Target, a DUF6782 domain-containing protein from Methylophaga: MQEIIGTLLLMAVNFSQYDMPEQHPLIEAVNHQQLIDTLCEGKECNALAYYDDKKNTIFYDDKLTKDSMIAQGYIVHEMVHFLQYQHDAVIEEPDCKQRMLLEREAYQVQQRFLRSHHIMTYDVDMAIRLLSGVCSR

Starting design, a 72-residue minibinder: DDYDDYTAYELDLKLYGKIDDAIEKFAEENGGSKDDFVIMAFPDFDLLYVFMPEEFKEPFEEFAEKFEEENS

A model of the two together, with the target as the first chain:
């Protein structure tokens, strides 16, 4: 992944409304247990990557390979979160709808990336559809 | 593949492991396959969704209500 991070950032920028920032994120492969400890409170879930704004680092599941466009798509998704922080799109203590809109933006860029490579986007399409309901509680 | 006739059931994220284990048996008992079902987690929202063909909606709702009671 390290050798293609510049290309993936450029793709994320090109499919987004954000300008290319001066900063680049770091990227680090971690095991699945580390991901679920951070994202799912140590309980099993299918988390594959996340962006840590405090470390300016994208952490990703070490099972993701650079040769997979689907795997690259997960990194592009997290590149959008990096861009959101670099452009002050993430306010302090965002509410549910603000968090939903930020996540929807990341899925939409991921979708455009996959479609540009002729990869089926059924799971990403479903994620976008489901996001409309996460704040209706 | 295209999910046109699919519906979703919302669960607490804490139930991910237990519901993932339970879906295979549910599907088999109701004439389906685990492959008909998709689980999607949204950790930032403490939610997961079980996404399934519409034909499983009613039996899954009955199953899930009992499942939630037993695992609350």
């Amino acid at each position: 992944m390290q050798e293609i991070i510049g290309t993936l950032l450029l793709m994320a920028v090109n499919f987004s409304q954000y300008d290319m920032p001066e900063q680049h994120p770091l990227i680090e492969a971690v095991n699945h247990q580390q991901l679920i400890d951070t994202l799912c409170e140590g309980k099993e879930c299918n988390a594959l990557a996340y962006y840590d704004d405090k470390k300016n680092t994208i952490f990703y599941d070490d099972k993701l390979t650079k040769d997979s466009m689907i795997a690259q798509g997960y990194i592009v998704h997290e590149m959008v979160h990096f861009l959101q922080y670099q452009h002050d799109a993430v306010i302090e203590e965002p509410d549910c709808k603000q968090r939903m809109l930020l996540e929807r933006e990341a899925y939409q860029v991921q979708q455009r990336f996959l479609r540009s490579h002729h990869i089926m986007t059924y799971d990403v399409d479903m994620a976008i559809r489901l996001l409309s309901g996460v704040c209706s509680r | 593949d295209d999910y046109d006739d699919y519906t979703a059931y919302e669960l607490d994220l804490k139930l991910y492991g237990k519901i993932d284990d339970a879906i295979e048996k549910f599907a088999e008992e109701n004439g389906g396959s685990k492959d008909d079902f998709v689980i999607m987690a949204f950790p930032d929202f403490d939610l997961l969704y079980v996404f399934m063909p519409e034909e499983f909606k009613e039996p899954f709702e009955e199953f899930a209500e009992k499942f939630e009671e037993e695992n609350s």

The site was a largely helical surface, where target M126, A127, L130, L131 and V134 formed a hydrophobic patch adjoining C96, R99, M100 and Y107. A target loop spanning C40 to A47 lay alongside. The starting binder covered the patch with strand residues V38, M40, F42, L47, Y49 and F51, and with loop residue F45.

All structures and outcomes here were computational predictions, untested by experiment. Each mutant was built on, and compared with, the best design so far, termed the reference.

## Mutant 1

The predicted affinity of D1S/E10D/F42L came out far behind that of the starting design. Binder F42 had packed against target Y107, A127, L130 and L131, whereas leucine only grazed Y107, L131 and V134. The shorter D10 also lost the salt bridge to target R137, while position 1 remained marginal. Either loss could have contributed.

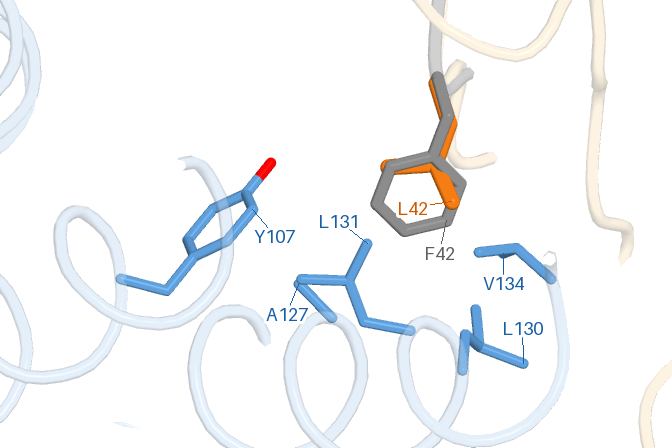
F42L is shown near target Y107, A127, L130, L131 and V134, with the old side chain gray, the new one orange and target residues blue. The close-ups each come from a single predicted structure, whose polar contacts are dashed; the description keeps to bonds found in a majority of the models.

## Mutant 2

D1W/Y16H/V38L was flagged for a possible loss of affinity. The smaller H16 retained target C45 and N46 but no longer reached E44, and binder Y3 lost its hydrogen bond to target D123. W1 still only brushed target Y122, and L38 still rested on M126, so the added bulk gained no new partner.

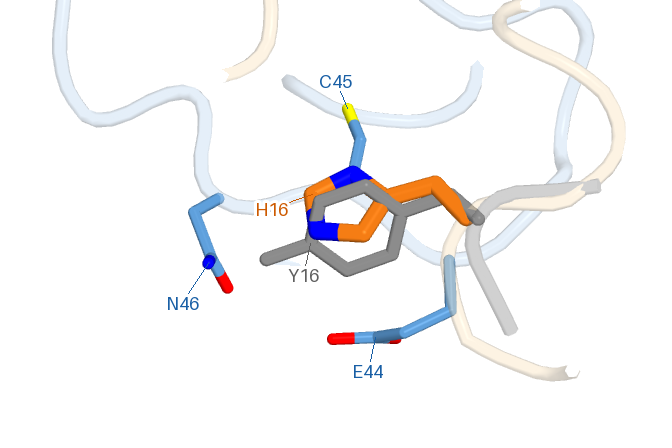
Y16H is shown beside target E44, C45 and N46.

## Mutant 3

After D2N/F42Y/F45Y, predicted affinity was greatly reduced. The binder shifted: Y42 lay against target E103 and L131, and Y45 against P94 and R99, abandoning the contacts F45 had made with C96, M100, L131 and V134. N2 lost a faint contact with Y122. The added hydroxyls may have been poorly accommodated in these nonpolar surroundings.

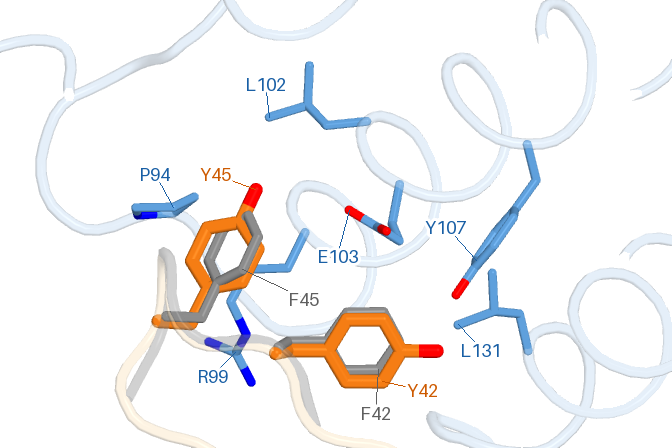
F45Y and F42Y are shown near target P94, R99, E103 and L131, with the old binder overlaid on the new pose.

## Mutant 4

Carrying D2N/F42V, the binder was predicted to interact far more weakly than the reference. No reliable binding mode emerged. Since D2 had scarcely touched the target, the likelier cause was valine's inability to span the surface from target Y107 to L131 as phenylalanine had.

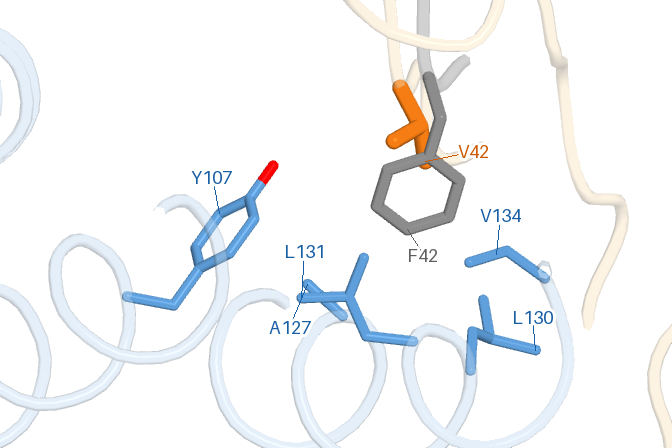
F42V is shown with target Y107, A127, L130, L131 and V134.

## Mutant 5

K14Q/F45Q/F51Y was predicted to associate much less readily than the reference. Its placement was uncertain, so new contacts could not be assigned. Glutamine put a polar amide where F45 had met mostly hydrophobic side chains, a plausible mismatch. However, K14 had packed against target K43, and F51 against M126, R129 and L130, so all three mutations were suspect.

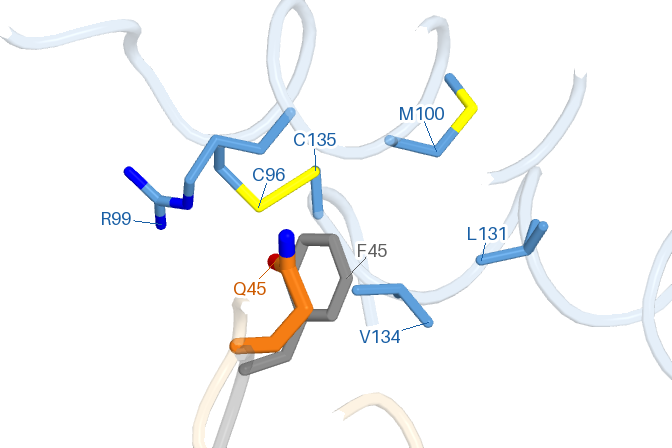
F45Q is shown with target C96, R99, M100, L131 and V134.

## Mutant 6

In predicted affinity, E10V/Y16N/F45G fell far behind the reference. The binder found no dependable position. Glycine removed the F45 side chain altogether, valine could not form the salt bridge to target R137, and asparagine offered less surface to the target loop than Y16. Their effects could not be separated.

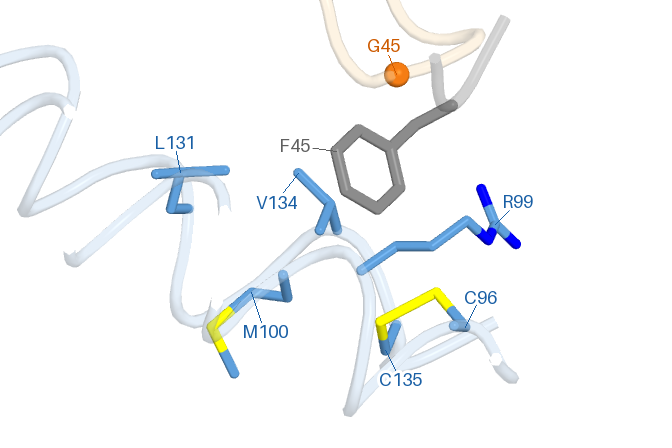
F45G is shown overlaid on the earlier pose, near target C96, R99, M100 and V134.

## Mutant 7

Y3D/F45K was flagged for a large predicted loss of affinity. No trustworthy complex was obtained. Y3 had packed against target Y122 and M126 and hydrogen-bonded to D123, which aspartate might instead repel. Lysine likewise would bring a positive charge to a hydrophobic site bordered by target R99.

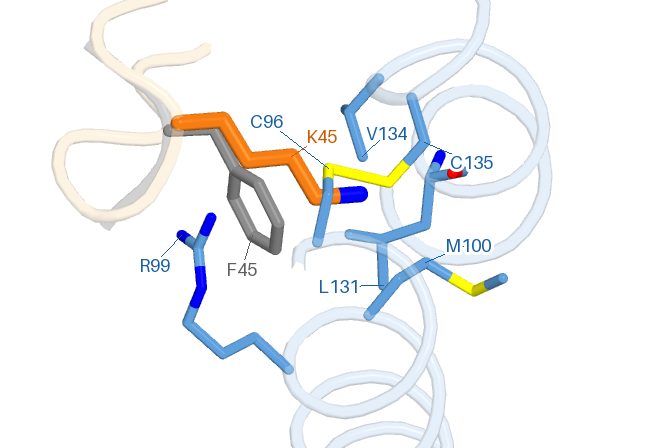
F45K is shown overlaid on the earlier pose, near target R99, M100 and L131.

## Mutant 8

Modelled affinity dropped sharply after D1E/D2P/F45L. Again, the binding mode was unresolved. D1 and D2 had only skimmed target Y122, suggesting that hydrophobicity at position 45 was insufficient without the size and flat shape of phenylalanine. An effect of proline on the backbone next to Y3 could not be excluded.

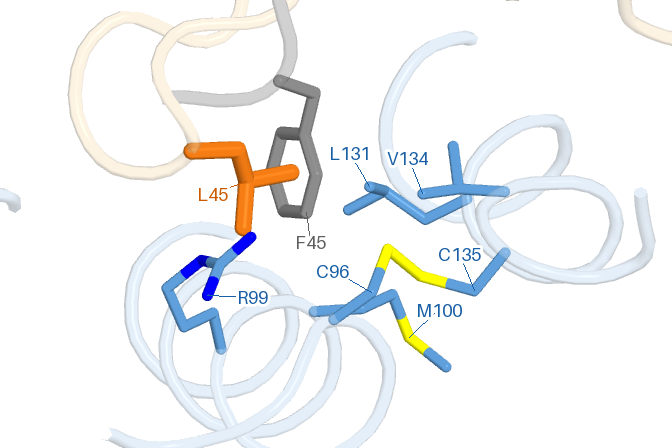
F45L is shown with target C96, R99, M100, L131 and V134.

## Mutant 9

With D1N/M40V, the binder formed a stronger predicted interaction than the reference. V40 kept target M126 and L130 but gave up A127, while binder F42 gained V134. N1 remained peripheral. Valine, which is compact and suits strands, may have let the neighbouring ring settle better, although its effect was not isolated. This mutant became the reference.

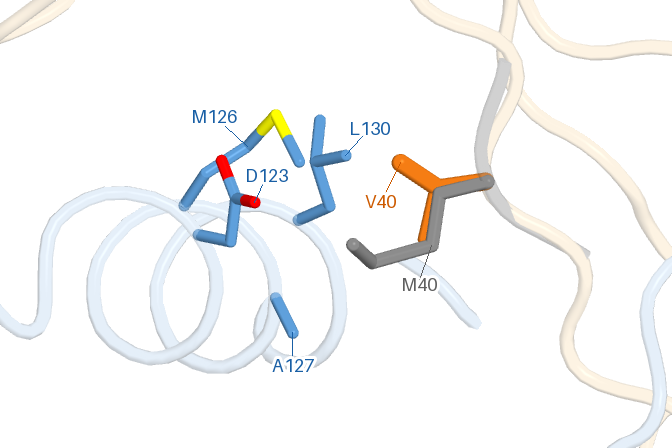
M40V is shown beside target M126, A127 and L130.

## Mutant 10

Y3E/F45H was expected to associate far less readily than the new reference. It could not be placed with confidence. Histidine kept a ring at position 45, but a smaller, more polar one, probably ill suited to target M100 and V134. Glutamate also replaced the Y3 ring with a negative charge near target D123.

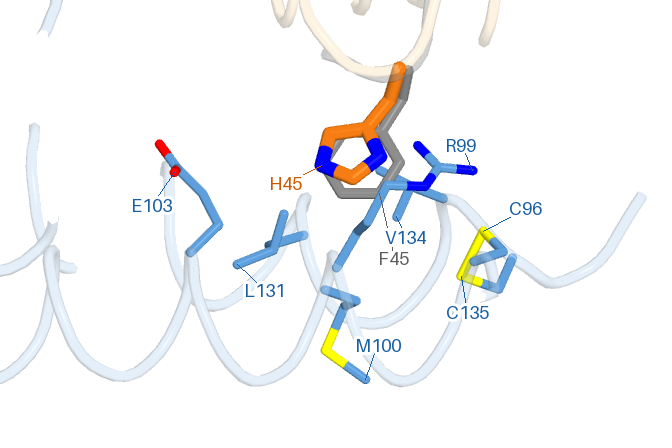
F45H is shown overlaid on the earlier pose, near target C96, R99, M100 and V134.

## Mutant 11

The computed affinity of V38H/D46G came out ahead of the reference. H38 packed against target M126 as valine had, and neither residue at position 46 made a lasting contact. Binder L13 gained target C40, V40 traded M126 for A127, and contacts from D2 to Y122 and Y3 to D123 lapsed.

These exchanges did not clearly explain the gain. Removing a charge that had lain near target E41 in the starting design may have helped, as may glycine's backbone freedom. Both mutations were carried forward.

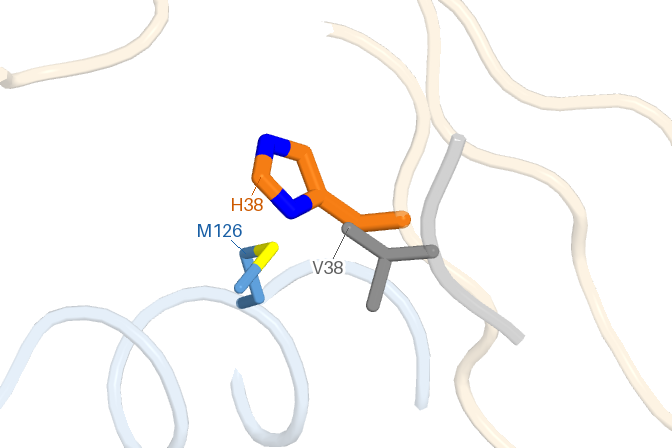
V38H is shown against target M126.

## Mutant 12

A41S/E55K was predicted to have little effect on affinity. Alanine had made no persistent contact, and serine only brushed target C45 and Y107. Position 55 stayed clear of the target with either charge. The reference was retained.

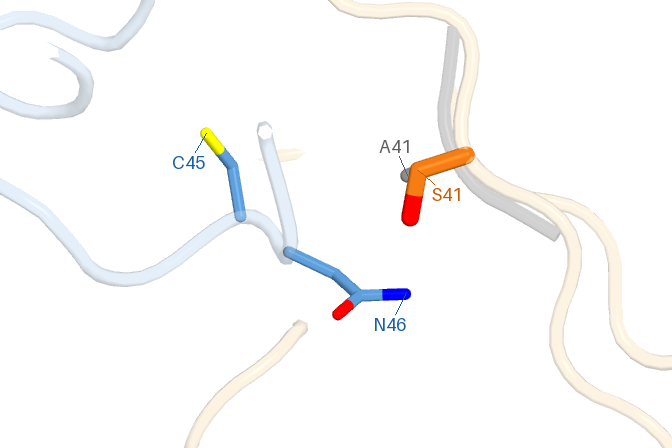
A41S is shown near target C45 and N46.

## Mutant 13

After P43I/F51I, predicted affinity was essentially unchanged. Proline had touched target C40, and isoleucine extended this to L39, C45 and A47. However, I51 lost target R129 while keeping M126 and L130, and binder Y6 lost its backbone hydrogen bond to R129. Gains and losses may have cancelled, and neither mutation was kept.

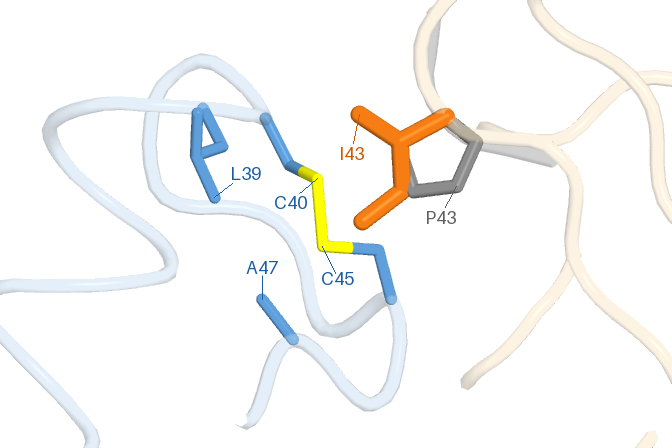
P43I is shown against target L39, C40, C45 and A47.

## Mutant 14

Carrying L13P/F45D, the binder had a much weaker modelled interaction than the reference. No convincing pose remained. Aspartate placed a small, charged group in the hydrophobic site of F45, while proline probably disturbed the binder helix from which L13 had touched target C40.

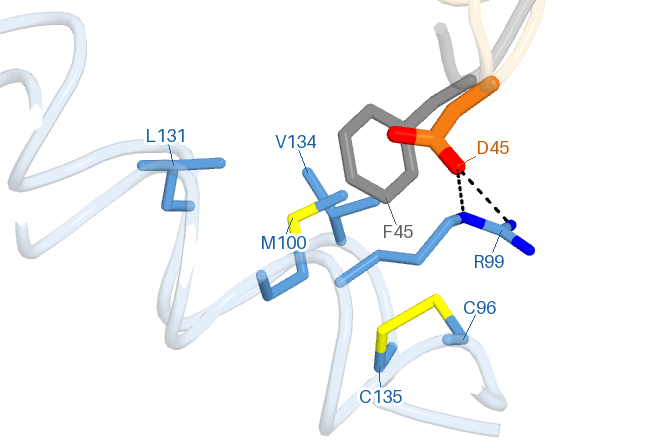
F45D is shown with target C96, R99, M100, L131 and V134.

## Mutant 15

A41S/P43F/L48F was predicted to associate more readily than the reference. F43 spread beyond proline's contact with target C40 to C45, N46 and A47, and S41 hydrogen-bonded to N46. F48, like leucine, stayed off the interface. Elsewhere, binder Y3 regained its bond to target D123 and A8 reached L130, although L13 and H38 lost their contacts and F45 lost L131.

A41S had shown no benefit in mutant 12, so the serine and the new ring may have engaged the target loop cooperatively. This mutant became the reference.

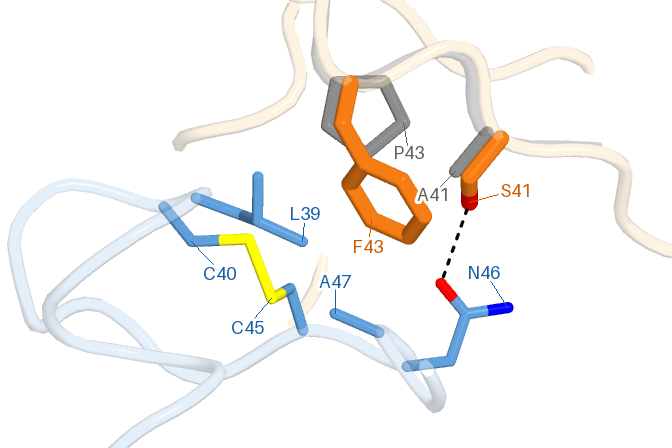
P43F and A41S are shown against target C40, C45, N46 and A47.

## Mutant 16

The predicted affinity of K34E/S41M trailed the reference by a wide margin. Methionine packed against target C45 and N46 but forfeited serine's hydrogen bond, and its bulk may have disturbed the fit. Binder Y3, A8 and K14 lost contacts while H38, F45 and F51 gained some. Position 34 remained off the interface, though an indirect effect of its charge reversal was possible.

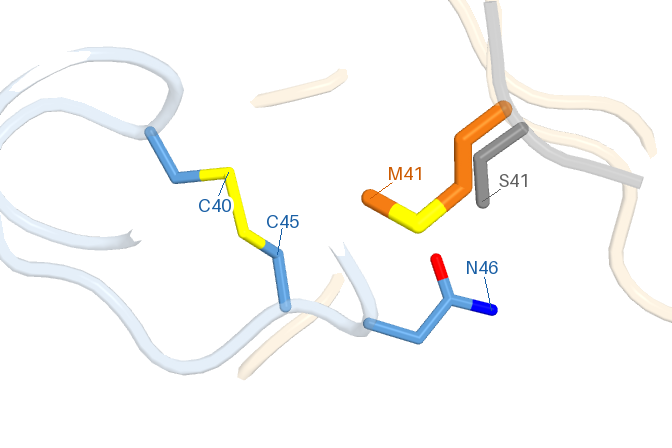
S41M is shown beside target C40, C45 and N46.

## Mutant 17

D35S/P59A was flagged for a possible affinity loss. Neither position had a steady target contact before or after, and only the packing of binder A8 against target L130 disappeared. The contacts offered little explanation, and a change within the binder's fold may have been responsible.

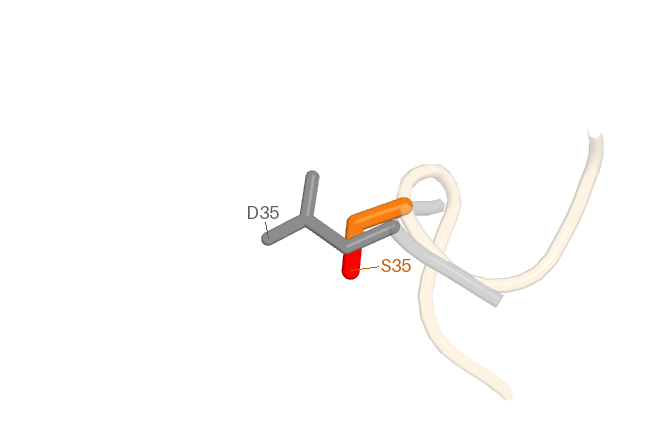
D35S is shown, with no target residue close enough to be drawn.

## Mutant 18

Computed affinity stayed about the same after L11F/L47I/E55K. I47 packed against target V134 just as leucine had, consistent with a conservative exchange, and positions 11 and 55 remained away from the target. The reference was retained.

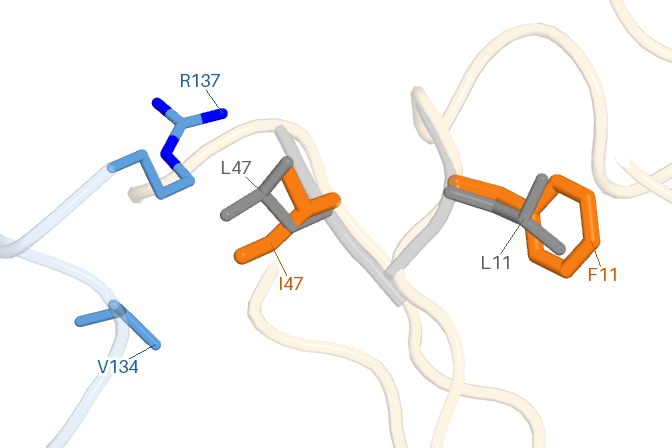
L47I and L11F are shown with target V134 and R137.

## Final design and target preferences

The best design was mutant 15, carrying D1N, V38H, M40V, A41S, P43F, D46G and L48F. Its interface was confidently modelled, and its predicted affinity far exceeded that of the starting design.

Final sequence: NDYDDYTAYELDLKLYGKIDDAIEKFAEENGGSKDDFHIVSFFDFGLFYVFMPEEFKEPFEEFAEKFEEENS

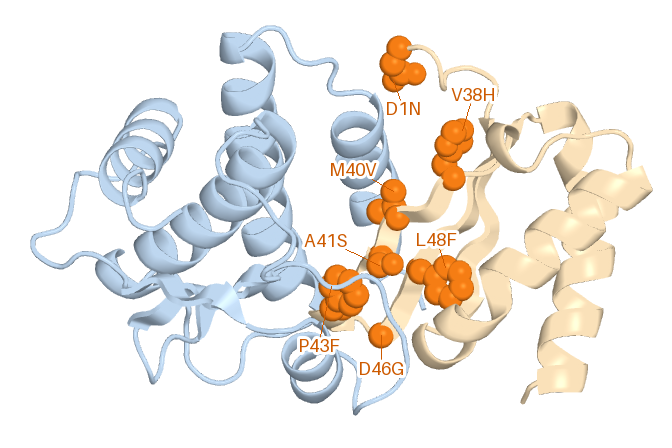
The final complex is shown with the target pale blue, the binder pale orange and side chains that differ from the start as orange spheres.

The predictions favored phenylalanine at binder positions 42 and 45, the former against target Y107 and the hydrophobic patch, the latter against C96, R99, M100 and V134. Every mutant with a smaller, more polar or charged residue at either position fared far worse, although each carried other mutations. Compact V40, an aliphatic residue at 47, and Y49 and F51 completed the coverage of the patch.

At the target loop, the predictions favored a small hydrogen-bonding residue at binder position 41, with aromatic rings at 43 and 16. At the edges, they supported keeping Y3 against target Y122, D123 and M126, and E10 long enough to reach R137. Besides replacing the central phenylalanines, the changes to avoid appeared to be bulk at position 41 and acidic residues at position 3.